# A nanobody interface with acyl carrier protein

Target, acyl carrier protein from Bacteroidota: MDKSQKLDEVMALALSVPLEEINDDLAYQSIPEWDSMSHMVLMTELETAFGISIETDDMLEMNTMPKVREILQKYGVMQTN

Starting nanobody, numbered sequentially along the chain: EVQLQESGGGLVQAGGSLRLSCAASGSISSLYLAGWYRQAPGKQREVVAVINSRGNTVYVDSVKGRFTISRDNAKNTVYLQMNSLKPEDTAVYYCNVDSIGPGGRSEWGKGTLVTVSS

Backbone model:
Amino acid sequence: MDKSQKLDEVMALALSVPLEEINDDLAYQSIPEWDSMSHMVLMTELETAFGISIETDDMLEMNTMPKVREILQKYGVMQTN
Amino acid sequence: EVQLQESGGGLVQAGGSLRLSCAASGSISSLYLAGWYRQAPGKQREVVAVINSRGNTVYVDSVKGRFTISRDNAKNTVYLQMNSLKPEDTAVYYCNVDSIGPGGRSEWGKGTLVTVSS
């Protein structure tokens, strides 16, 4: 299992949605479960899961699944298979 | 290094129940993610259920309402309660624990076979 699959699992757990909802079209406000309050919870969960501190500017930019993957890659916690 | 050992697999009739256990050789309390995965003959390994360190859970759609994942950090054990089993659930079931970070560790068990007969 690669880190991309693990990220999907963390996203689903943090947003309380089925795993099938986690895809490259998922974005902030594309589903009701991802709103401004749950976004901050999601950022905290990503920090906890990956053991990192995410800068505020980066948290604001992490508003789509591709951006989440891209920014986490910047923090050295994503690997492609 | 944490070593994992699954148990609780076996042969069961459709509609029956099994409880899988995944015992760890060391503490799992700091490992963020734990899960159960399965691999049926000729298929890729797929996620069944995952649980994070806060106790939140998600399931693959095909098992939702029938399976329950839990973790007992005091016993360093992850469980999968499987109810209303179907022949389609036949697979080798693997547990995994993961700290998912830079230098993070992913530890896999050797698997336990579950066979559901019609």

All structures and binding effects described here were predicted by computation, and none was measured.

## CDR3 and its neighbours on the target

The first trial changed binder Asp98 to Ile, in CDR3, and the variant scored far below the starting design. Asp98 had rested against target Lys6 and formed a salt bridge with it. Isoleucine has no charge to offer a lysine, which probably mattered, although the variant gave no reliable pose to inspect. Asp98 stayed.

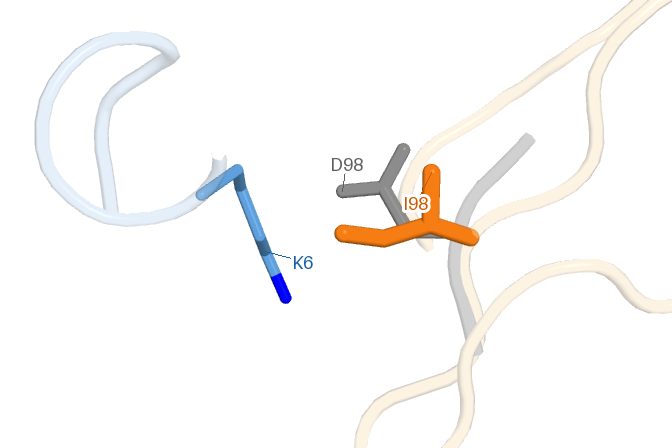
Asp98 to Ile, overlaid on the earlier pose, with the old side chain in gray, the new one in orange and target Lys6 in blue. In every panel, a dashed line is a polar contact in that particular model; the text counts only contacts that most of the models share.

Changing Ile100 to Gly, also in CDR3, was predicted to boost binding, and this variant became the working design. Isoleucine had lain against target Lys6, Ala49 and Phe50, whereas glycine only grazed Lys6, Thr48 and Ala49. However, binder Gly101 gained a backbone-to-backbone hydrogen bond with target Thr48, and binder Asn96 and Pro102 met target Met1 and Gly51, respectively. Removing the branched side chain may have let the loop settle closer, outweighing losses such as the hydrogen bond from binder Tyr37 to target Lys6.

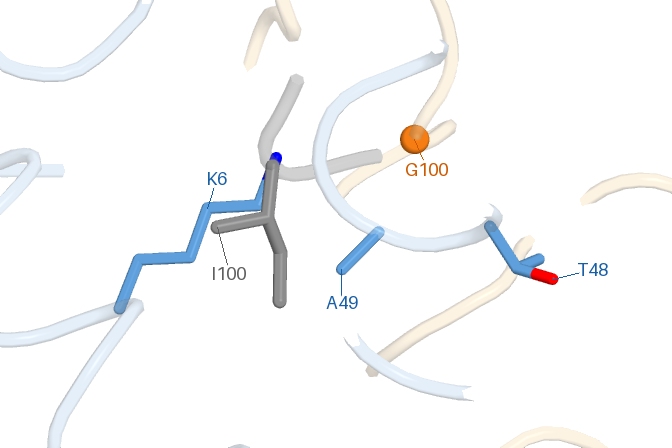
Ile100 to Gly near target Lys6, Thr48 and Ala49, with the old binder overlaid on the new pose.

With Arg105 changed to Glu, the nanobody scored about level with the working design. Neither side chain made lasting contact with the target, which may be why reversing this CDR3 charge mattered so little. Elsewhere, binder Arg54 gained contact with target Glu45, but the change was not kept.

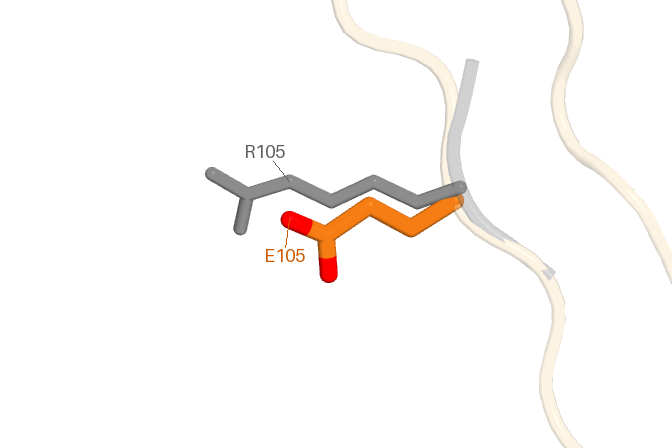
Arg105 to Glu, with no target residue near enough to be drawn.

## The three loops and the target's helices

The next trial changed Val58 to Ala in CDR2. It was superior by the score and was carried forward. Valine had contacted target Ala12, Leu13 and Leu19, and alanine kept only the first two. In exchange, binder Tyr59 formed a backbone-to-backbone hydrogen bond with target Leu19, and binder Val60 settled against target Leu19 and Glu20. The smaller side chain apparently gave its neighbours room to approach this target loop.

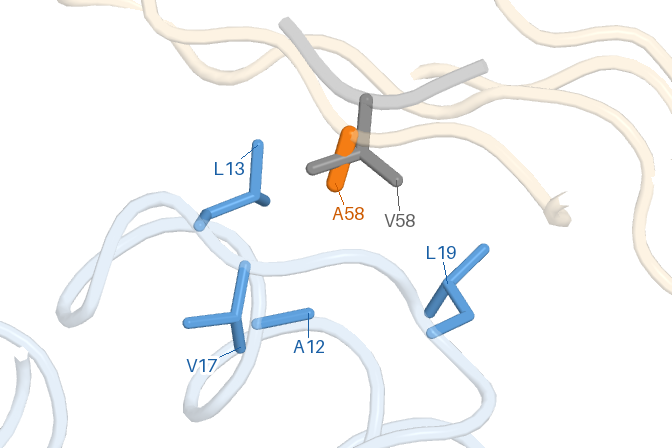
Val58 to Ala beside target Ala12, Leu13, Val17 and Leu19.

Changing Gly100 back to Ile was predicted to diminish binding, so glycine stayed. The isoleucine again pressed against target Lys6 and Ala49, and binder Tyr37 and Asn96 regained hydrogen bonds to Lys6. But binder Gly101 lost its backbone bond to target Thr48, and binder Asn96 and Ser106 lost interactions with target Met1. Both directions of this swap suggested that the fit of the loop backbone counted for more than side-chain bulk at position 100.

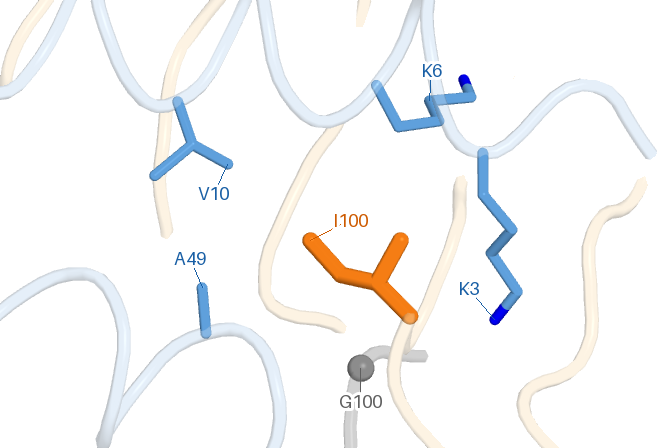
Gly100 to Ile near target Lys3, Lys6, Val10 and Ala49, with the old binder overlaid on the new pose.

In CDR1, changing Leu33 to Phe gave a variant far inferior to the working design by the score. Leucine had only brushed target Lys6, Glu9 and Leu13. Phenylalanine made firmer contact with target Met1 and Lys6, but binder Asn96 parted from Met1, and binder Val60 from target Leu19. The rigid ring may have shifted the surrounding interface, and leucine was retained.

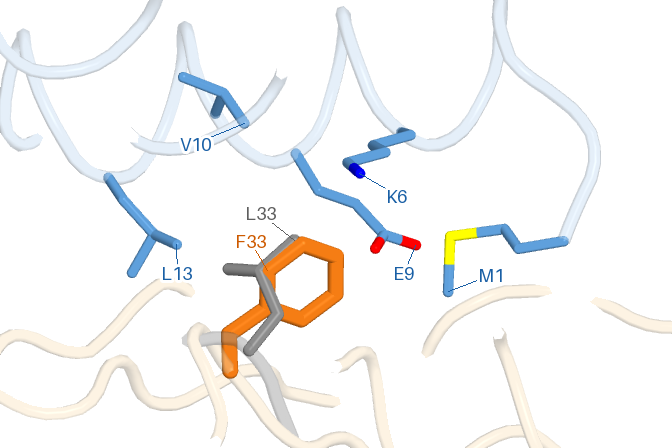
Leu33 to Phe among target Met1, Lys6, Glu9, Val10 and Leu13.

When Val50 was changed to Asn in CDR2, the nanobody was predicted to bind far more weakly. Asparagine preserved valine's contacts with target Glu9 and Leu13 and even added a hydrogen bond to Glu9, while binder Asn96 lost contact with target Met1. An amide must shed water to sit against a leucine, and the new bond probably did not repay that cost. Val50 stayed.

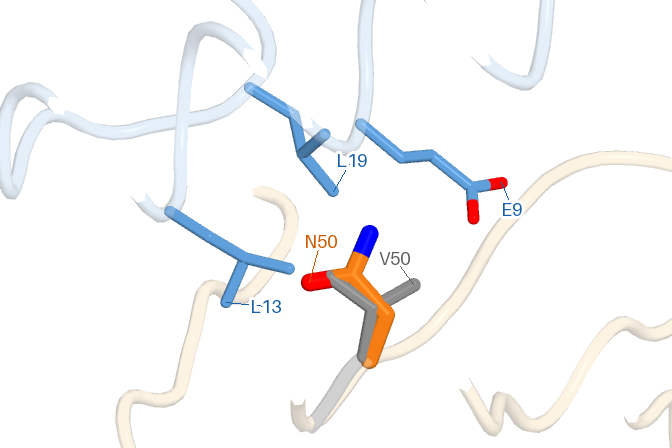
Val50 to Asn beside target Glu9, Leu13 and Leu19.

A trial changing Asp98 to Tyr scored far below the working design and was discarded. No dependable pose emerged, so the tyrosine's contacts were unknown. Tyrosine can form hydrogen bonds, but like isoleucine it is neutral, so losing the salt bridge to target Lys6 was again the likely cause.

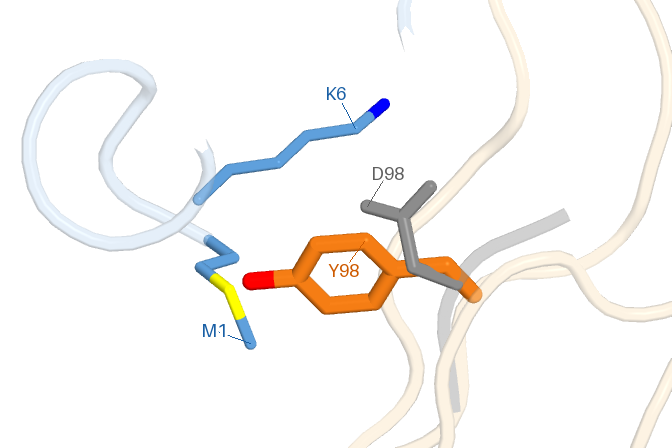
Asp98 to Tyr, overlaid on the earlier pose near target Met1 and Lys6.

## CDR2 around target Glu45

Changing Asn56 to Tyr was predicted to boost binding, and the change joined Gly100 and Ala58 in the working design. Asparagine had scarcely reached target Leu13, whereas tyrosine lay against Leu13, Val41 and Glu45. New hydrogen bonds linked binder Asn52 to target Glu45 and binder Arg54 to target Thr48, and binder Asp61 met target Pro18. The broad ring seemed well suited to covering the nonpolar leucine and valine, and it may also have steadied its polar neighbours.

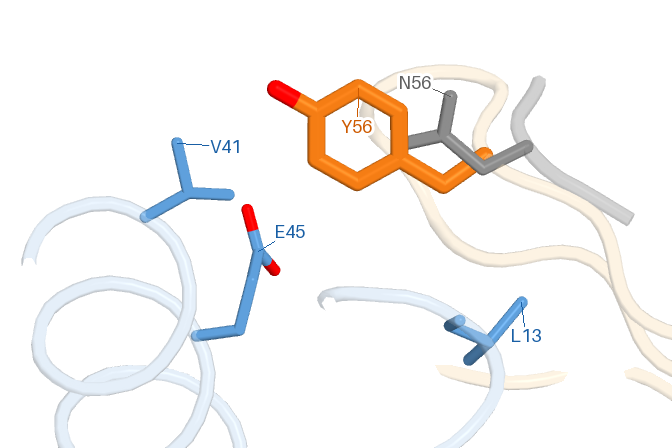
Asn56 to Tyr beside target Leu13, Val41 and Glu45.

The nearby change of Arg54 to Ser was inferior by the score and was dropped. Arginine had lain along target Glu45, formed a salt bridge with it and hydrogen-bonded to target Thr48. Serine made only glancing contact with Glu45. Short and uncharged, it presumably could replace neither the reach nor the electrostatic attraction of arginine.

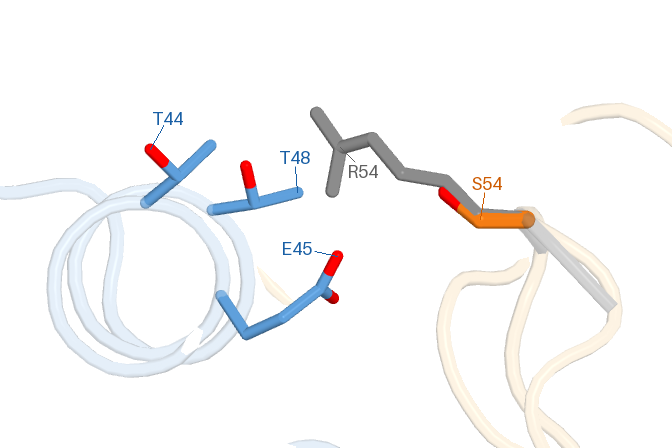
Arg54 to Ser near target Thr44, Glu45 and Thr48.

## The tip and base of CDR3

Changing Pro102 to His left predicted binding essentially unchanged, and proline stayed. Both residues rested against target Gly51, in a loop just beyond a helix. With that contact preserved, the difference between the two rings seemed to matter little.

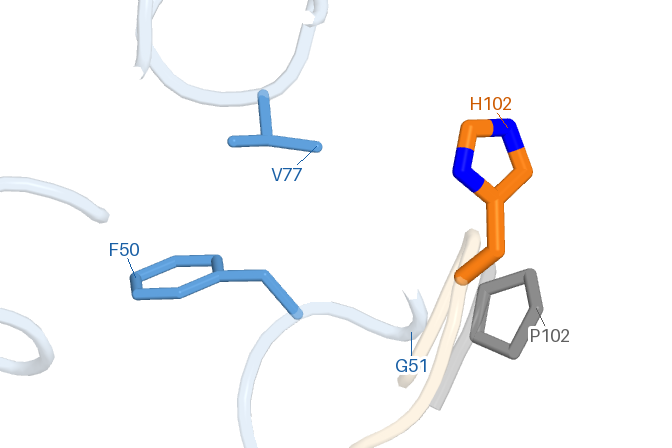
Pro102 to His near target Phe50, Gly51 and Val77.

With Gly101 changed to Tyr, the nanobody was predicted to bind more weakly. Glycine's backbone had hydrogen-bonded to the backbones of target Thr48 and Ala49. Tyrosine lost those bonds and merely skimmed Ala49 and Phe50. A new backbone bond from binder Gly100 to target Gly51, and contact between binder Ser106 and target Met1, did not compensate. Glycine, which was kept, probably allowed a close approach to the helix end that a large residue could not make.

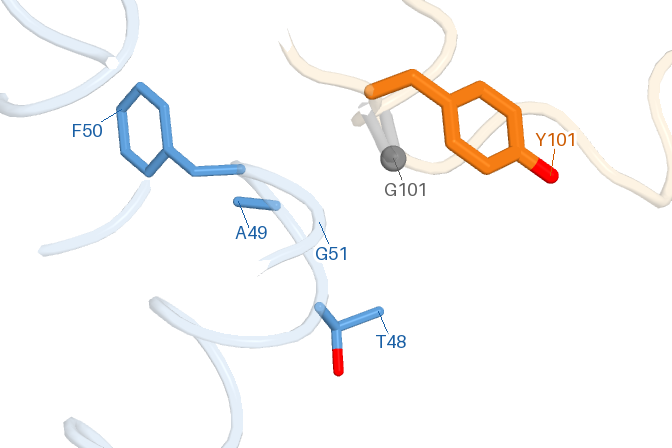
Gly101 to Tyr beside target Thr48, Ala49, Phe50 and Gly51.

Changing Asp98 to Gln was predicted to diminish binding greatly, so aspartate remained. The variant could not be placed on the target with confidence. Glutamine is polar and flexible, but it cannot form aspartate's salt bridge with target Lys6. Aliphatic, aromatic and amide replacements had now all fared badly, pointing to a need for the negative charge, though aspartate's compact size could also have mattered.

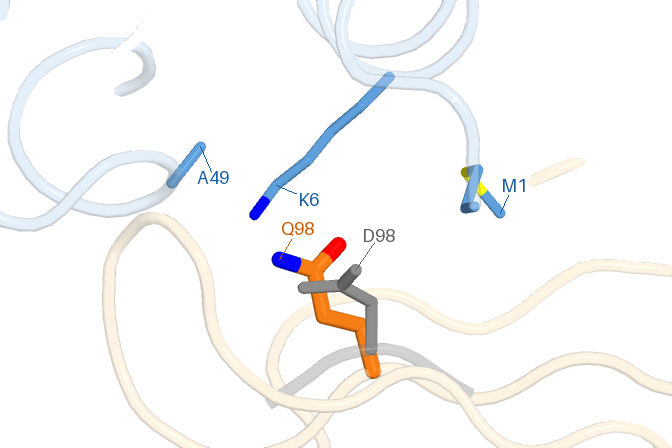
Asp98 to Gln, overlaid on the earlier pose near target Met1, Lys6 and Ala49.

## The surfaces around target Leu13 and Gly51

A trial returning Ala58 to Val scored far below the working design and was not kept. Valine regained target Leu19 alongside Ala12 and Leu13, and binder Ser106 gained contact with target Met1. However, binder Asn52 lost contact with target Leu13, binder Tyr56 with target Val41, and binder Arg54 lost its hydrogen bond to target Thr48. The extra bulk seemed to unseat the rest of CDR2, perhaps at a greater cost now that Tyr56 was present.

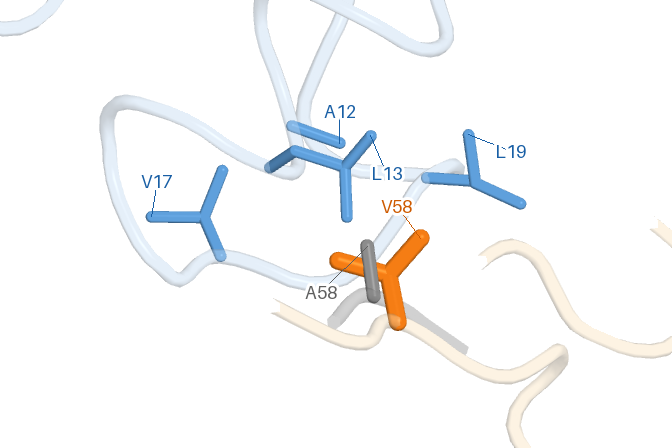
Ala58 to Val beside target Ala12, Leu13, Val17 and Leu19.

Changing Tyr56 to Asp was far inferior by the score, and tyrosine stayed. The ring had covered target Leu13, Val41 and Glu45, while the aspartate variant yielded no trustworthy pose. Plausibly, the change both uncovered the nonpolar patch and brought a negative charge close to that of Glu45.

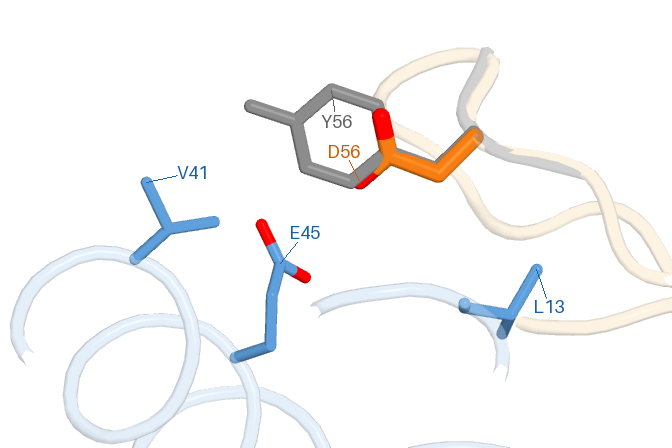
Tyr56 to Asp, overlaid on the earlier pose near target Leu13, Val41 and Glu45.

In CDR3, changing Pro102 to Glu scored about the same as the working design and was not adopted. Proline's contact with target Gly51 gave way to a light touch on Phe50 and Gly51. Together with the histidine result, this suggested that the side chain at position 102 contributed little.

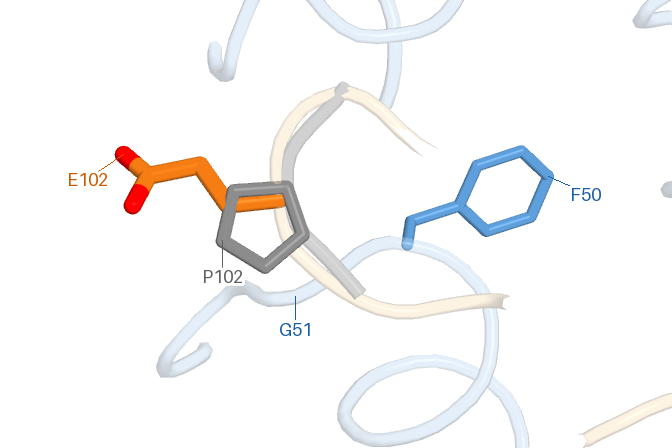
Pro102 to Glu near target Phe50 and Gly51.

With Leu33 changed to Lys in CDR1, the nanobody was predicted to bind far more weakly, and leucine was kept. It had sat loosely among target Lys6, Glu9 and Leu13. Lysine might have paired with Glu9, but the pose was too uncertain for contacts to explain the result. Repulsion from target Lys6 was possible, although the phenylalanine result suggested that this site also had little room for a larger residue.

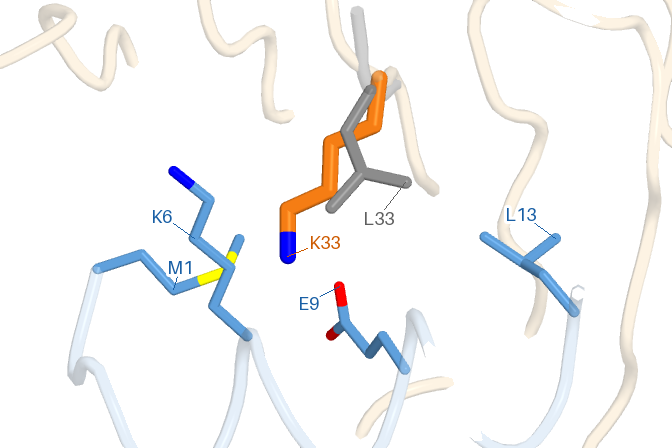
Leu33 to Lys, overlaid on the earlier pose near target Met1, Lys6, Glu9 and Leu13.

## The interface as a whole

The best design scored far above the starting nanobody and carried three changes: Asn56 to Tyr, Val58 to Ala and Ile100 to Gly.

Final sequence: EVQLQESGGGLVQAGGSLRLSCAASGSISSLYLAGWYRQAPGKQREVVAVINSRGYTAYVDSVKGRFTISRDNAKNTVYLQMNSLKPEDTAVYYCNVDSGGPGGRSEWGKGTLVTVSS

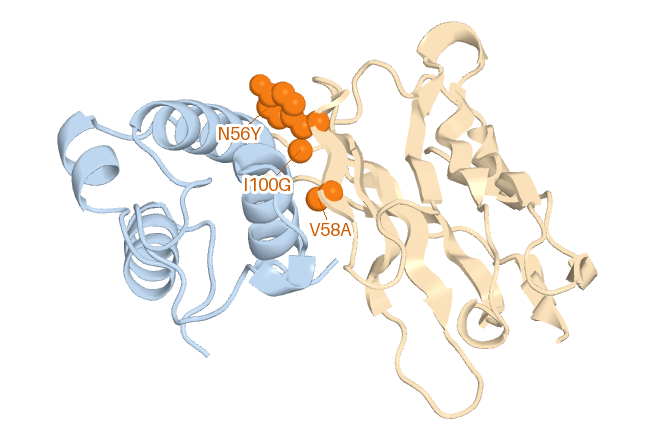
The final complex, with the target in pale blue, the binder in pale orange and the side chains that differ from the start as orange spheres.

The predictions favored a binder that paired with this target's charges and covered its nonpolar patch. That meant an acidic Asp98 facing target Lys6 and a long, basic Arg54 facing target Glu45. Around target Leu13, it meant a nonpolar Val50 and an aromatic Tyr56 that also reached target Val41. Binder Tyr32 and Asn52 hydrogen-bonded to target Glu45, and binder Tyr37 to target Glu9, but no trial tested their importance.

The predictions also favored small residues where the two backbones met: Ala58 near target Leu19, and Gly100 and Gly101 near target Thr48 and Ala49. Binder position 33 did best with leucine, while positions 102 and 105 tolerated the replacements tried. The changes to avoid, by these predictions, were removing the charge at 54 or 98, placing small polar residues at 50 or 56, and enlarging 33, 58, 100 or 101, even when the larger side chain made more contacts of its own.